An isoleucine on a short loop, just ahead of a proline, marks this site on the HigA family addiction module antidote protein from an Omnitrophica bacterium. Beside it lies a patch of leucines bordered by charged residues. The binder was an 85-residue helical miniprotein.

Target sequence: MNEKMHPGELLLEELLERGYIPNDFAEQFGLDPQVVLDLCKKESSIDSDLADKLAASLGTSSALWMNLQKSFDEKRMPGDIGC

Starting binder: SKMIERMIKVMEVLVKEVKSETRAINYMFILYALARMSRSERRMERIVRLARRLVERFKDSSVINQILRALERIYREFRERERRQ

Computed backbone of the complex, before any changes:
């Protein structure tokens, strides 16, 4: 279990394993290259629309991406416990 | 593997001249792919050294550091597999 993983870390690993350069991945699947790069750099978050696009392009579920984002957000916000 | 060797030599030039983090990130992806295709510990070591040079130049880049860690992982796994033989 990678409870500390930013969703961009998984994206980066998936791109590496599949042999994509981020700009080529974005172009091939109709994504904004800057959005892909910002995610890999852990400088942005995944909303439901982006999760759907990543799921479609990588053959995953949208829930995978949303759950990673939610888990990361919960860890990052101290005092946000079990509400 | 003559193609892989040519690509590594091209990367040696590109890594030396790179000034942009965005280009350096692209080079790290290329180096990772070359390492995956390499079946030579010596060749993989050269690739890892190139990746470390990019990290030295872009020390604050989390993505470049993450790719280096991934690259070092596959290099380590390759070496361990070789020792079992």

Nothing here was measured: every structure and binding outcome is a computed prediction. Each trial made edits to the parent sequence, meaning the best binder up to that point.

At the start, the binder's second helix (including positions 21 to 36) lay across the target's Leu16, Ile21 and Leu37. Its fourth helix (including 62 to 73) met the target's Glu9, Leu12 and Lys41.

When introduced into this binder, E21Q/I25R was predicted to impair binding severely. Binder Glu21 had formed a salt bridge with target Lys41, and Ile25 had rested on target Leu37. The variant could not be placed reliably, perhaps because it lost a negative charge and gained a positive one near that lysine.

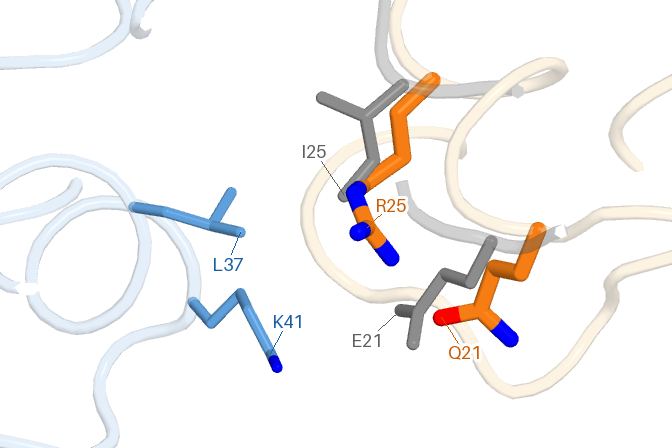
I25R and E21Q near target Leu37 and Lys41, with old side chains in gray, new ones in orange and target residues in blue. In every panel, a dashed line is a polar contact in that particular model; the description keeps to bonds found in a majority of the models.

What V63K/Q66K did, basically, was slash predicted binding. Both fourth-helix residues had touched target Leu12, with Gln66 also hydrogen bonding to the backbone of target Glu9. No dependable complex emerged, and lysines probably made poor cover for the leucine.

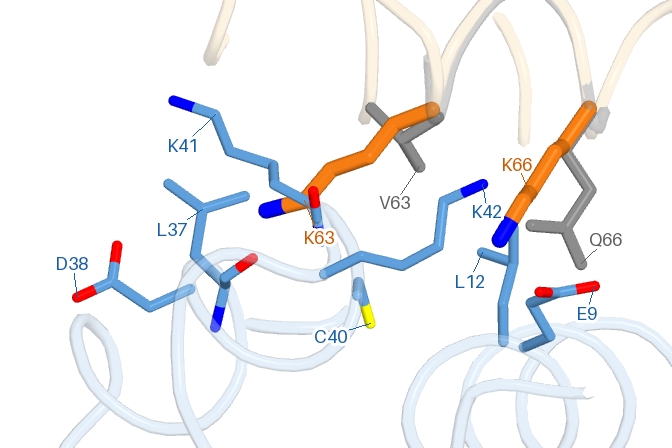
Q66K and V63K overlaid on the parent's pose, near target Glu9, Leu12 and Lys41.

For A33I/S62D/N65R, the computed call was better. Binder Ala33 had made no steady contact, whereas isoleucine reached the target's loop at Gly19 and Ile21. Asp62 gave up serine's hydrogen bond to the target's Lys41 backbone, and position 65 stayed out of contact. The added nonpolar packing is the likeliest explanation, though it was not isolated. All three edits were kept.

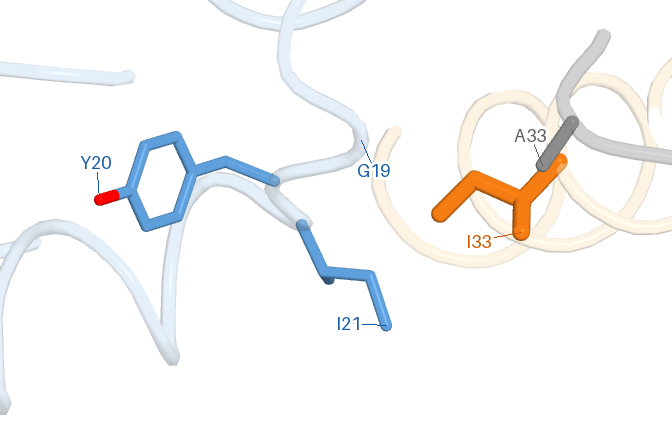
A33I beside target Gly19, Tyr20 and Ile21.

Predicted affinity following I25W/R36I turned out far lower. Binder Ile25 had nestled against target Leu37 and Lys41, while Arg36 hydrogen bonded to the target backbone at Leu16 and Glu17. Tryptophan may have been too bulky, and isoleucine's side chain cannot make those bonds, but the pose was too uncertain to tell.

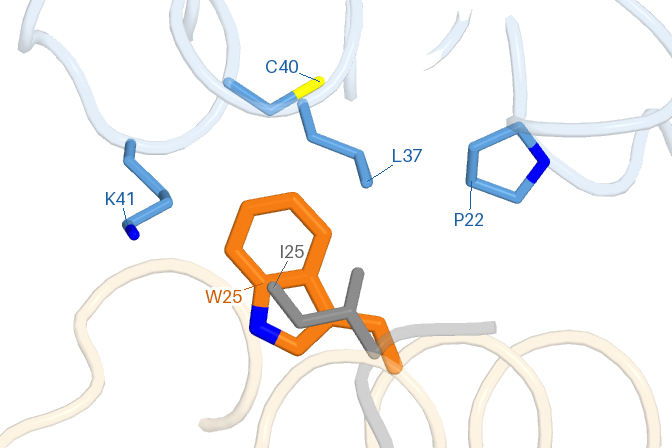
I25W near target Pro22, Leu37 and Lys41.

The F29N/Q66R substitutions sharply reduced modelled affinity. Binder Phe29 had filled a hydrophobic hollow formed by target Leu12, Leu15, Leu16, Ile21 and Pro22, with Gln66 also touching Leu12. No convincing arrangement remained, and a small, polar asparagine would be a poor substitute for that ring.

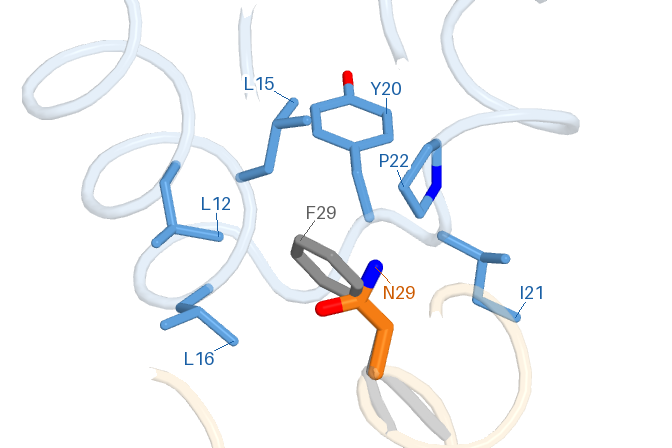
F29N overlaid on the parent's pose, among target Leu12, Leu16 and Ile21.

With F29Y/R36T, the modelled association seemed to deteriorate badly. Tyrosine kept most of the ring's contacts but met target Leu12 through a backbone hydrogen bond instead of packing. Binder Thr36 lost arginine's bonds to the target. Either the hydroxyl in the hollow or those missing bonds could have been responsible.

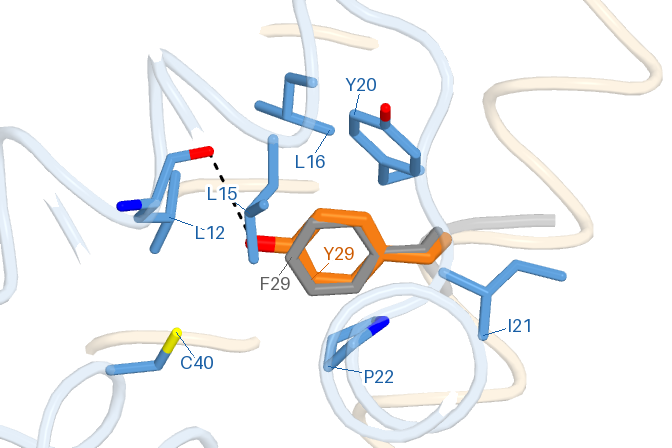
F29Y among target Leu12, Leu15, Leu16 and Ile21.

Once introduced, I25P/A70V greatly impaired predicted binding. Binder Val70 sat more fully on target Leu16 than alanine had, but Pro25 lost touch with target Leu37 and Lys41. Nearby binder residues 21, 22 and 26 shed contacts too, suggesting that proline disturbed the second helix.

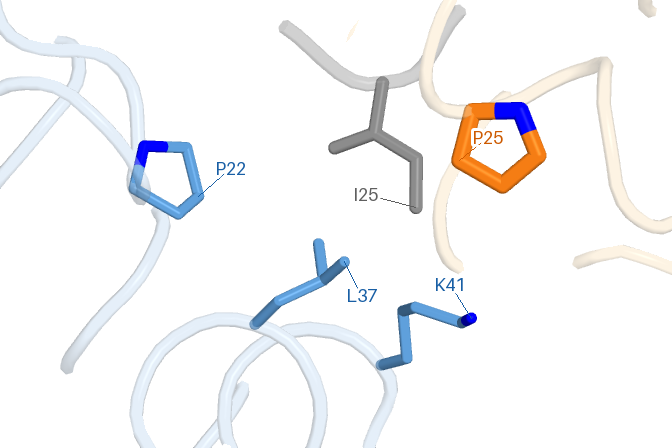
I25P near target Pro22, Leu37 and Lys41.

What F29T/Q85N did was cut expected binding steeply, leaving no trustworthy pose. Binder Gln85, at the chain's tip, had made no steady contact. Suspicion therefore fell on threonine, which is much too short to span the hollow as Phe29 had.

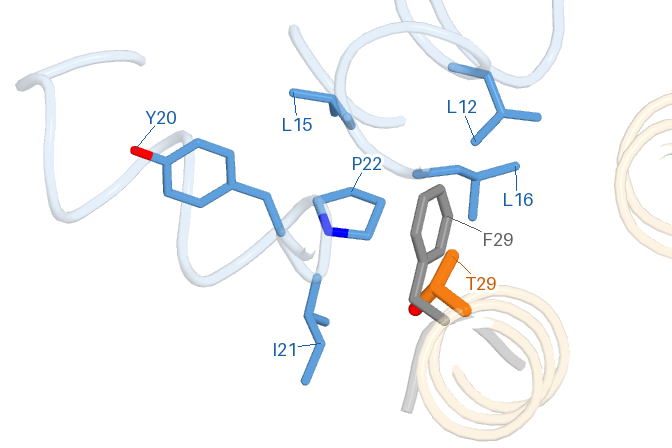
F29T among target Leu12, Leu16, Ile21 and Pro22.

For E21F/Y32L/I67R, the predicted call was far worse. In the parent, binder Glu21 paired with target Lys41, Tyr32 leaned on target Leu16, and Ile67 covered target Leu12. The variant found no clear placement. A charged arginine facing the leucine patch is one plausible cause among several.

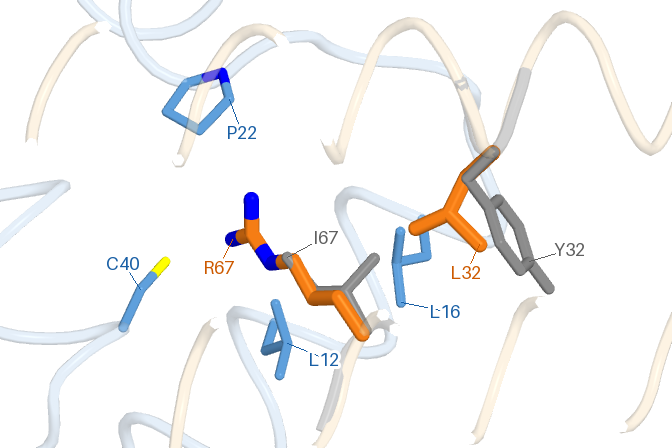
I67R and Y32L overlaid on the parent's pose, near target Leu12 and Leu16.

Computed affinity following K2R/I30A came out higher. Position 2, on the binder's first helix, made no steady contact either way, and Ala30 touched target Ile21 as isoleucine had. The contacts do not explain the gain, although alanine generally suits helices. Both edits joined the parent sequence.

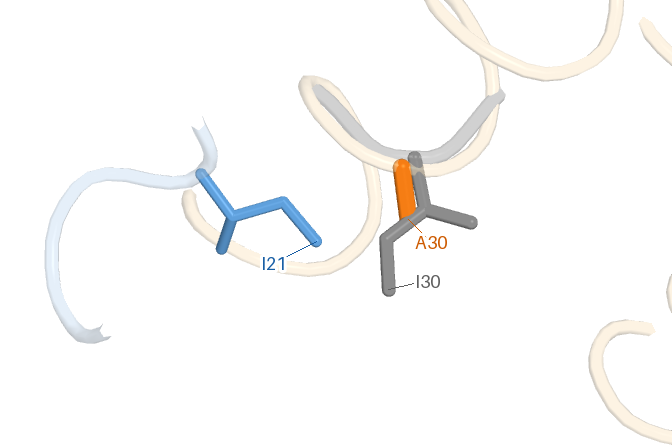
I30A beside target Ile21.

The T22D/A70K substitutions enhanced predicted affinity. Binder Asp22 kept threonine's contact with target Leu37, added a hydrogen bond to target Gln34, and took over the Lys41 salt bridge from binder Glu21. At position 70, lysine's long hydrocarbon stem lay on target Leu16, which alanine had only grazed. Either edit could have helped, and both were carried forward.

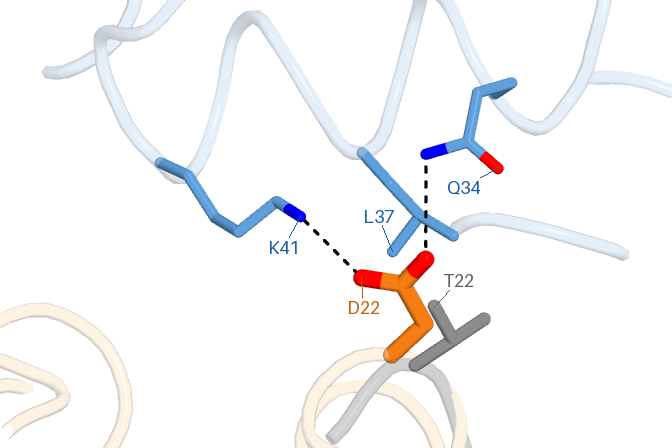
T22D with target Gln34, Leu37 and Lys41.

With F29K/Q66W, the computed association seemed to weaken drastically, and no credible complex formed. Lysine offered a charge to the hydrophobic hollow in place of a ring. Tryptophan replaced a glutamine that had been hydrogen bonding to target Glu9 and touching Leu12, so both edits were plausible liabilities.

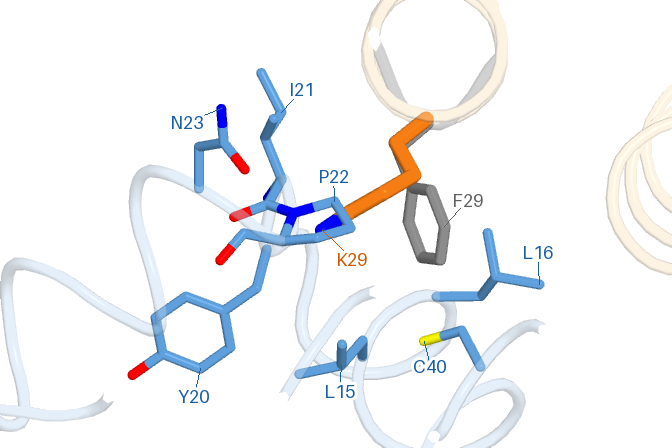
F29K overlaid on the parent's pose, near target Leu15, Leu16 and Ile21.

Introduced together, I25L/N26S/V63Y heavily impaired modelled binding. Binder Leu25 preserved isoleucine's contacts. Asn26, however, had hydrogen bonded to target Asn23 and pressed against Ile21 and Pro22, and the shorter serine merely brushed the surface. Binder Tyr63 met target Lys41 instead of Leu12, which also lost its contact with binder Gln66.

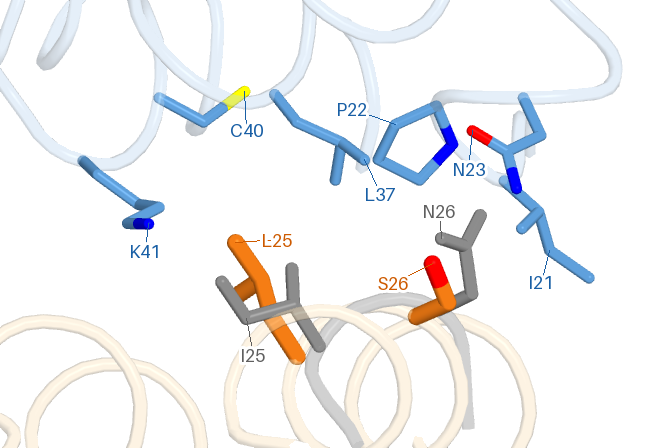
N26S and I25L near target Ile21, Asn23 and Leu37.

What N26H/V63S did was lower predicted binding substantially. Binder His26 kept asparagine's contacts and added target Leu37, though Ala30 parted from target Ile21. Ser63 traded valine's packing on target Leu12 for a hydrogen bond to the Cys40 backbone. Losing that nonpolar contact may have hurt, but histidine could not be cleared.

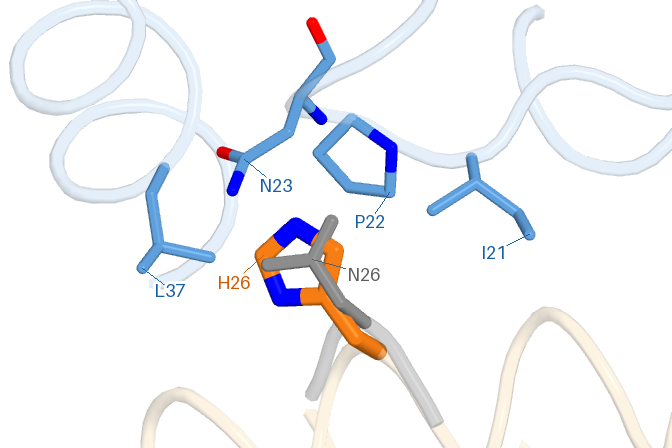
N26H with target Ile21, Pro22, Asn23 and Leu37.

For N26S/V63Y, the modelled call was much worse. This time the binder kept Ile25, and its position on the target was unresolved. The earlier loss thus did not require I25L, and more likely came from shortening Asn26, enlarging Val63, or both.

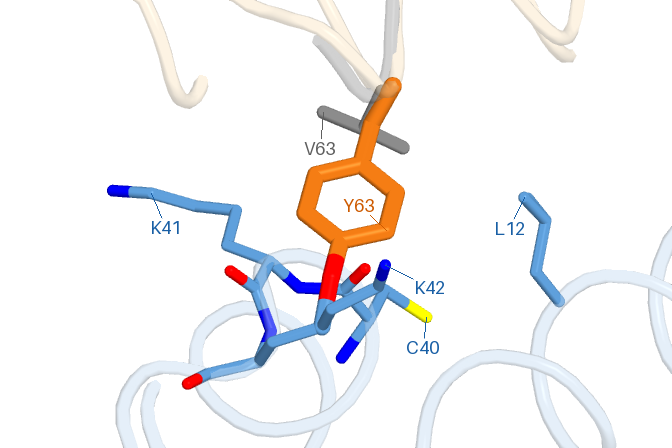
V63Y near target Leu12, Cys40 and Lys41.

Expected affinity following I25V/N26I/F29L turned out much lower. Binder Val25 held its contacts, but Ile26 could not hydrogen bond to target Asn23, and Leu29 fell short of target Leu15 and Ile21. Binder Ala30 and Ile33 also lost Ile21, suggesting a loosened grip on the loop.

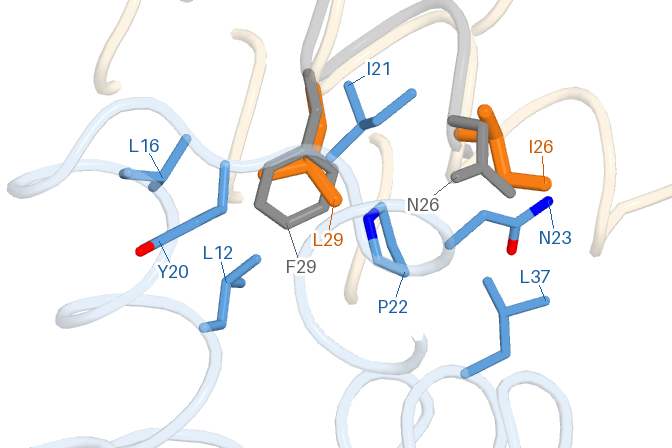
F29L and N26I near target Leu16, Ile21 and Asn23.

The F29W/I67L substitutions strongly reduced computed affinity. Binder Trp29 retained the hollow's contacts, reached target Cys40 and hydrogen bonded to the target's Tyr20 backbone, while Leu67 matched isoleucine's contacts. Yet binder Asn26 lost target Pro22, and Val63 lost Leu12. The larger ring may have displaced its neighbors.

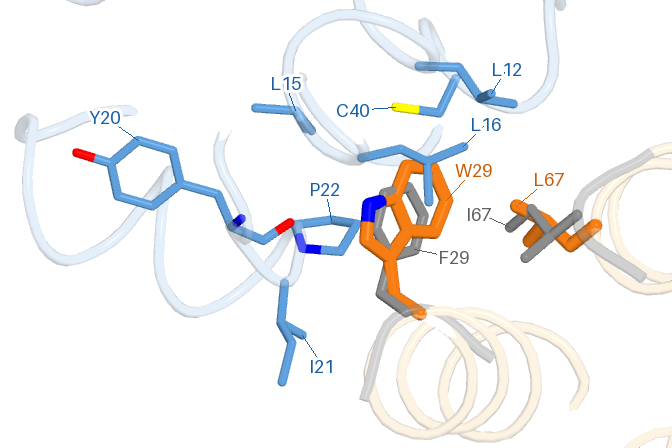
F29W and I67L among target Leu12, Leu16, Tyr20 and Cys40.

With E21R/D22I, the predicted association seemed to deteriorate greatly. Binder Ile22 still touched target Leu37 but forfeited aspartate's bonds to Gln34 and Lys41. Arg21 made no steady contact where glutamate had skimmed that lysine. Removing both acids probably left this edge of the binder poorly matched in charge.

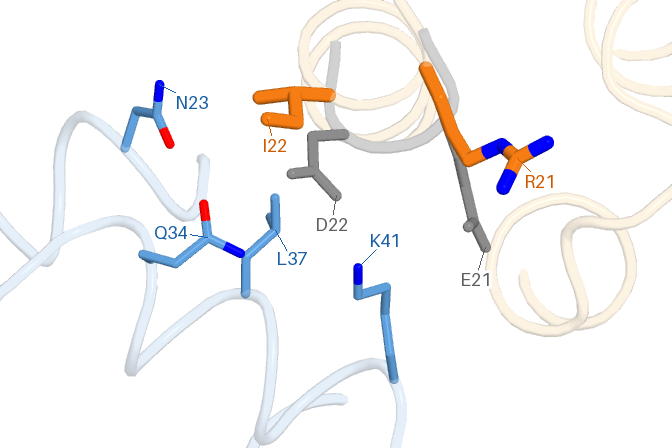
D22I and E21R near target Gln34, Leu37 and Lys41.

When introduced into this binder, V63I/K70R had little effect on predicted binding. Binder Ile63 touched target Cys40 and Lys41 instead of Leu12. Arg70 stayed on target Leu16 and gained a salt bridge with Glu13, while binder Ile67 lost Leu16. Gains and losses may have cancelled, and the parent sequence was retained.

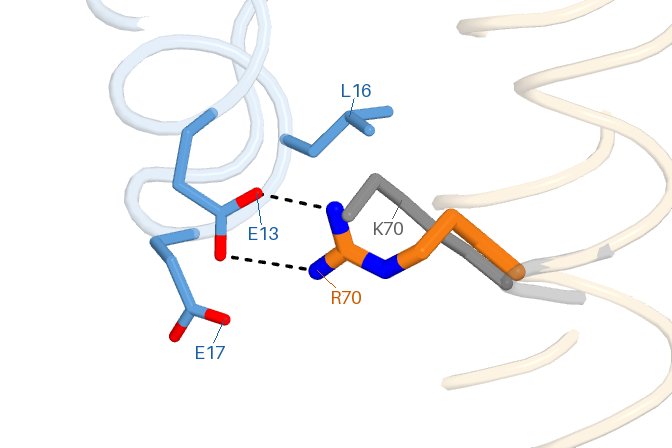
K70R with target Glu13, Leu16 and Glu17.

The best design overall carried K2R/T22D/I30A/A33I/S62D/N65R/A70K. It had a confidently modelled interface and was predicted to bind far better than the starting binder.

Final binder: SRMIERMIKVMEVLVKEVKSEDRAINYMFALYILARMSRSERRMERIVRLARRLVERFKDSDVIRQILRKLERIYREFRERERRQ

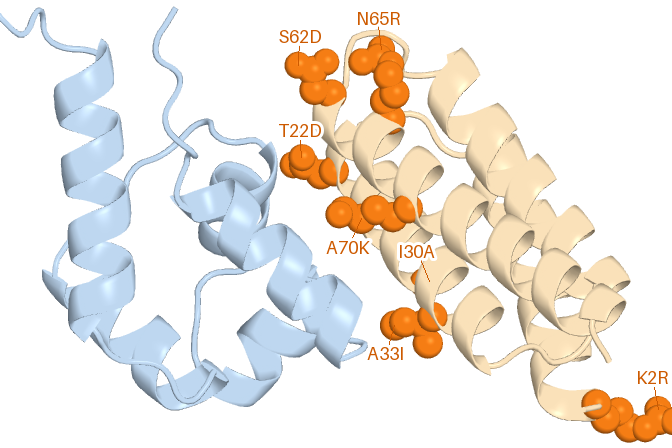
The whole final complex, with the target in pale blue, the binder in pale orange and side chains that differ from the start as orange spheres.

Edits always came in groups, so the preferences at single positions are inferences. The predictions favor phenylalanine at binder position 29, filling the hollow between the target's leucines and its Ile21 loop. Around it, they favor alanine at 30 and isoleucine at 33 against that loop, and isoleucine at 25 against target Leu37. The target's Leu12 and Leu16 were best covered by the binder's Tyr32, Gln66 and Ile67, with a compact branched side chain at 63 and a long basic one at 70.

At the rim, the predictions favor matched polar partners: binder Asn26 for target Asn23, and binder Asp22 for target Gln34 and Lys41. They disfavor smaller, larger or more polar replacements for Phe29, proline or tryptophan at 25, charges aimed straight at target Leu12, and the loss of acidic side chains near target Lys41.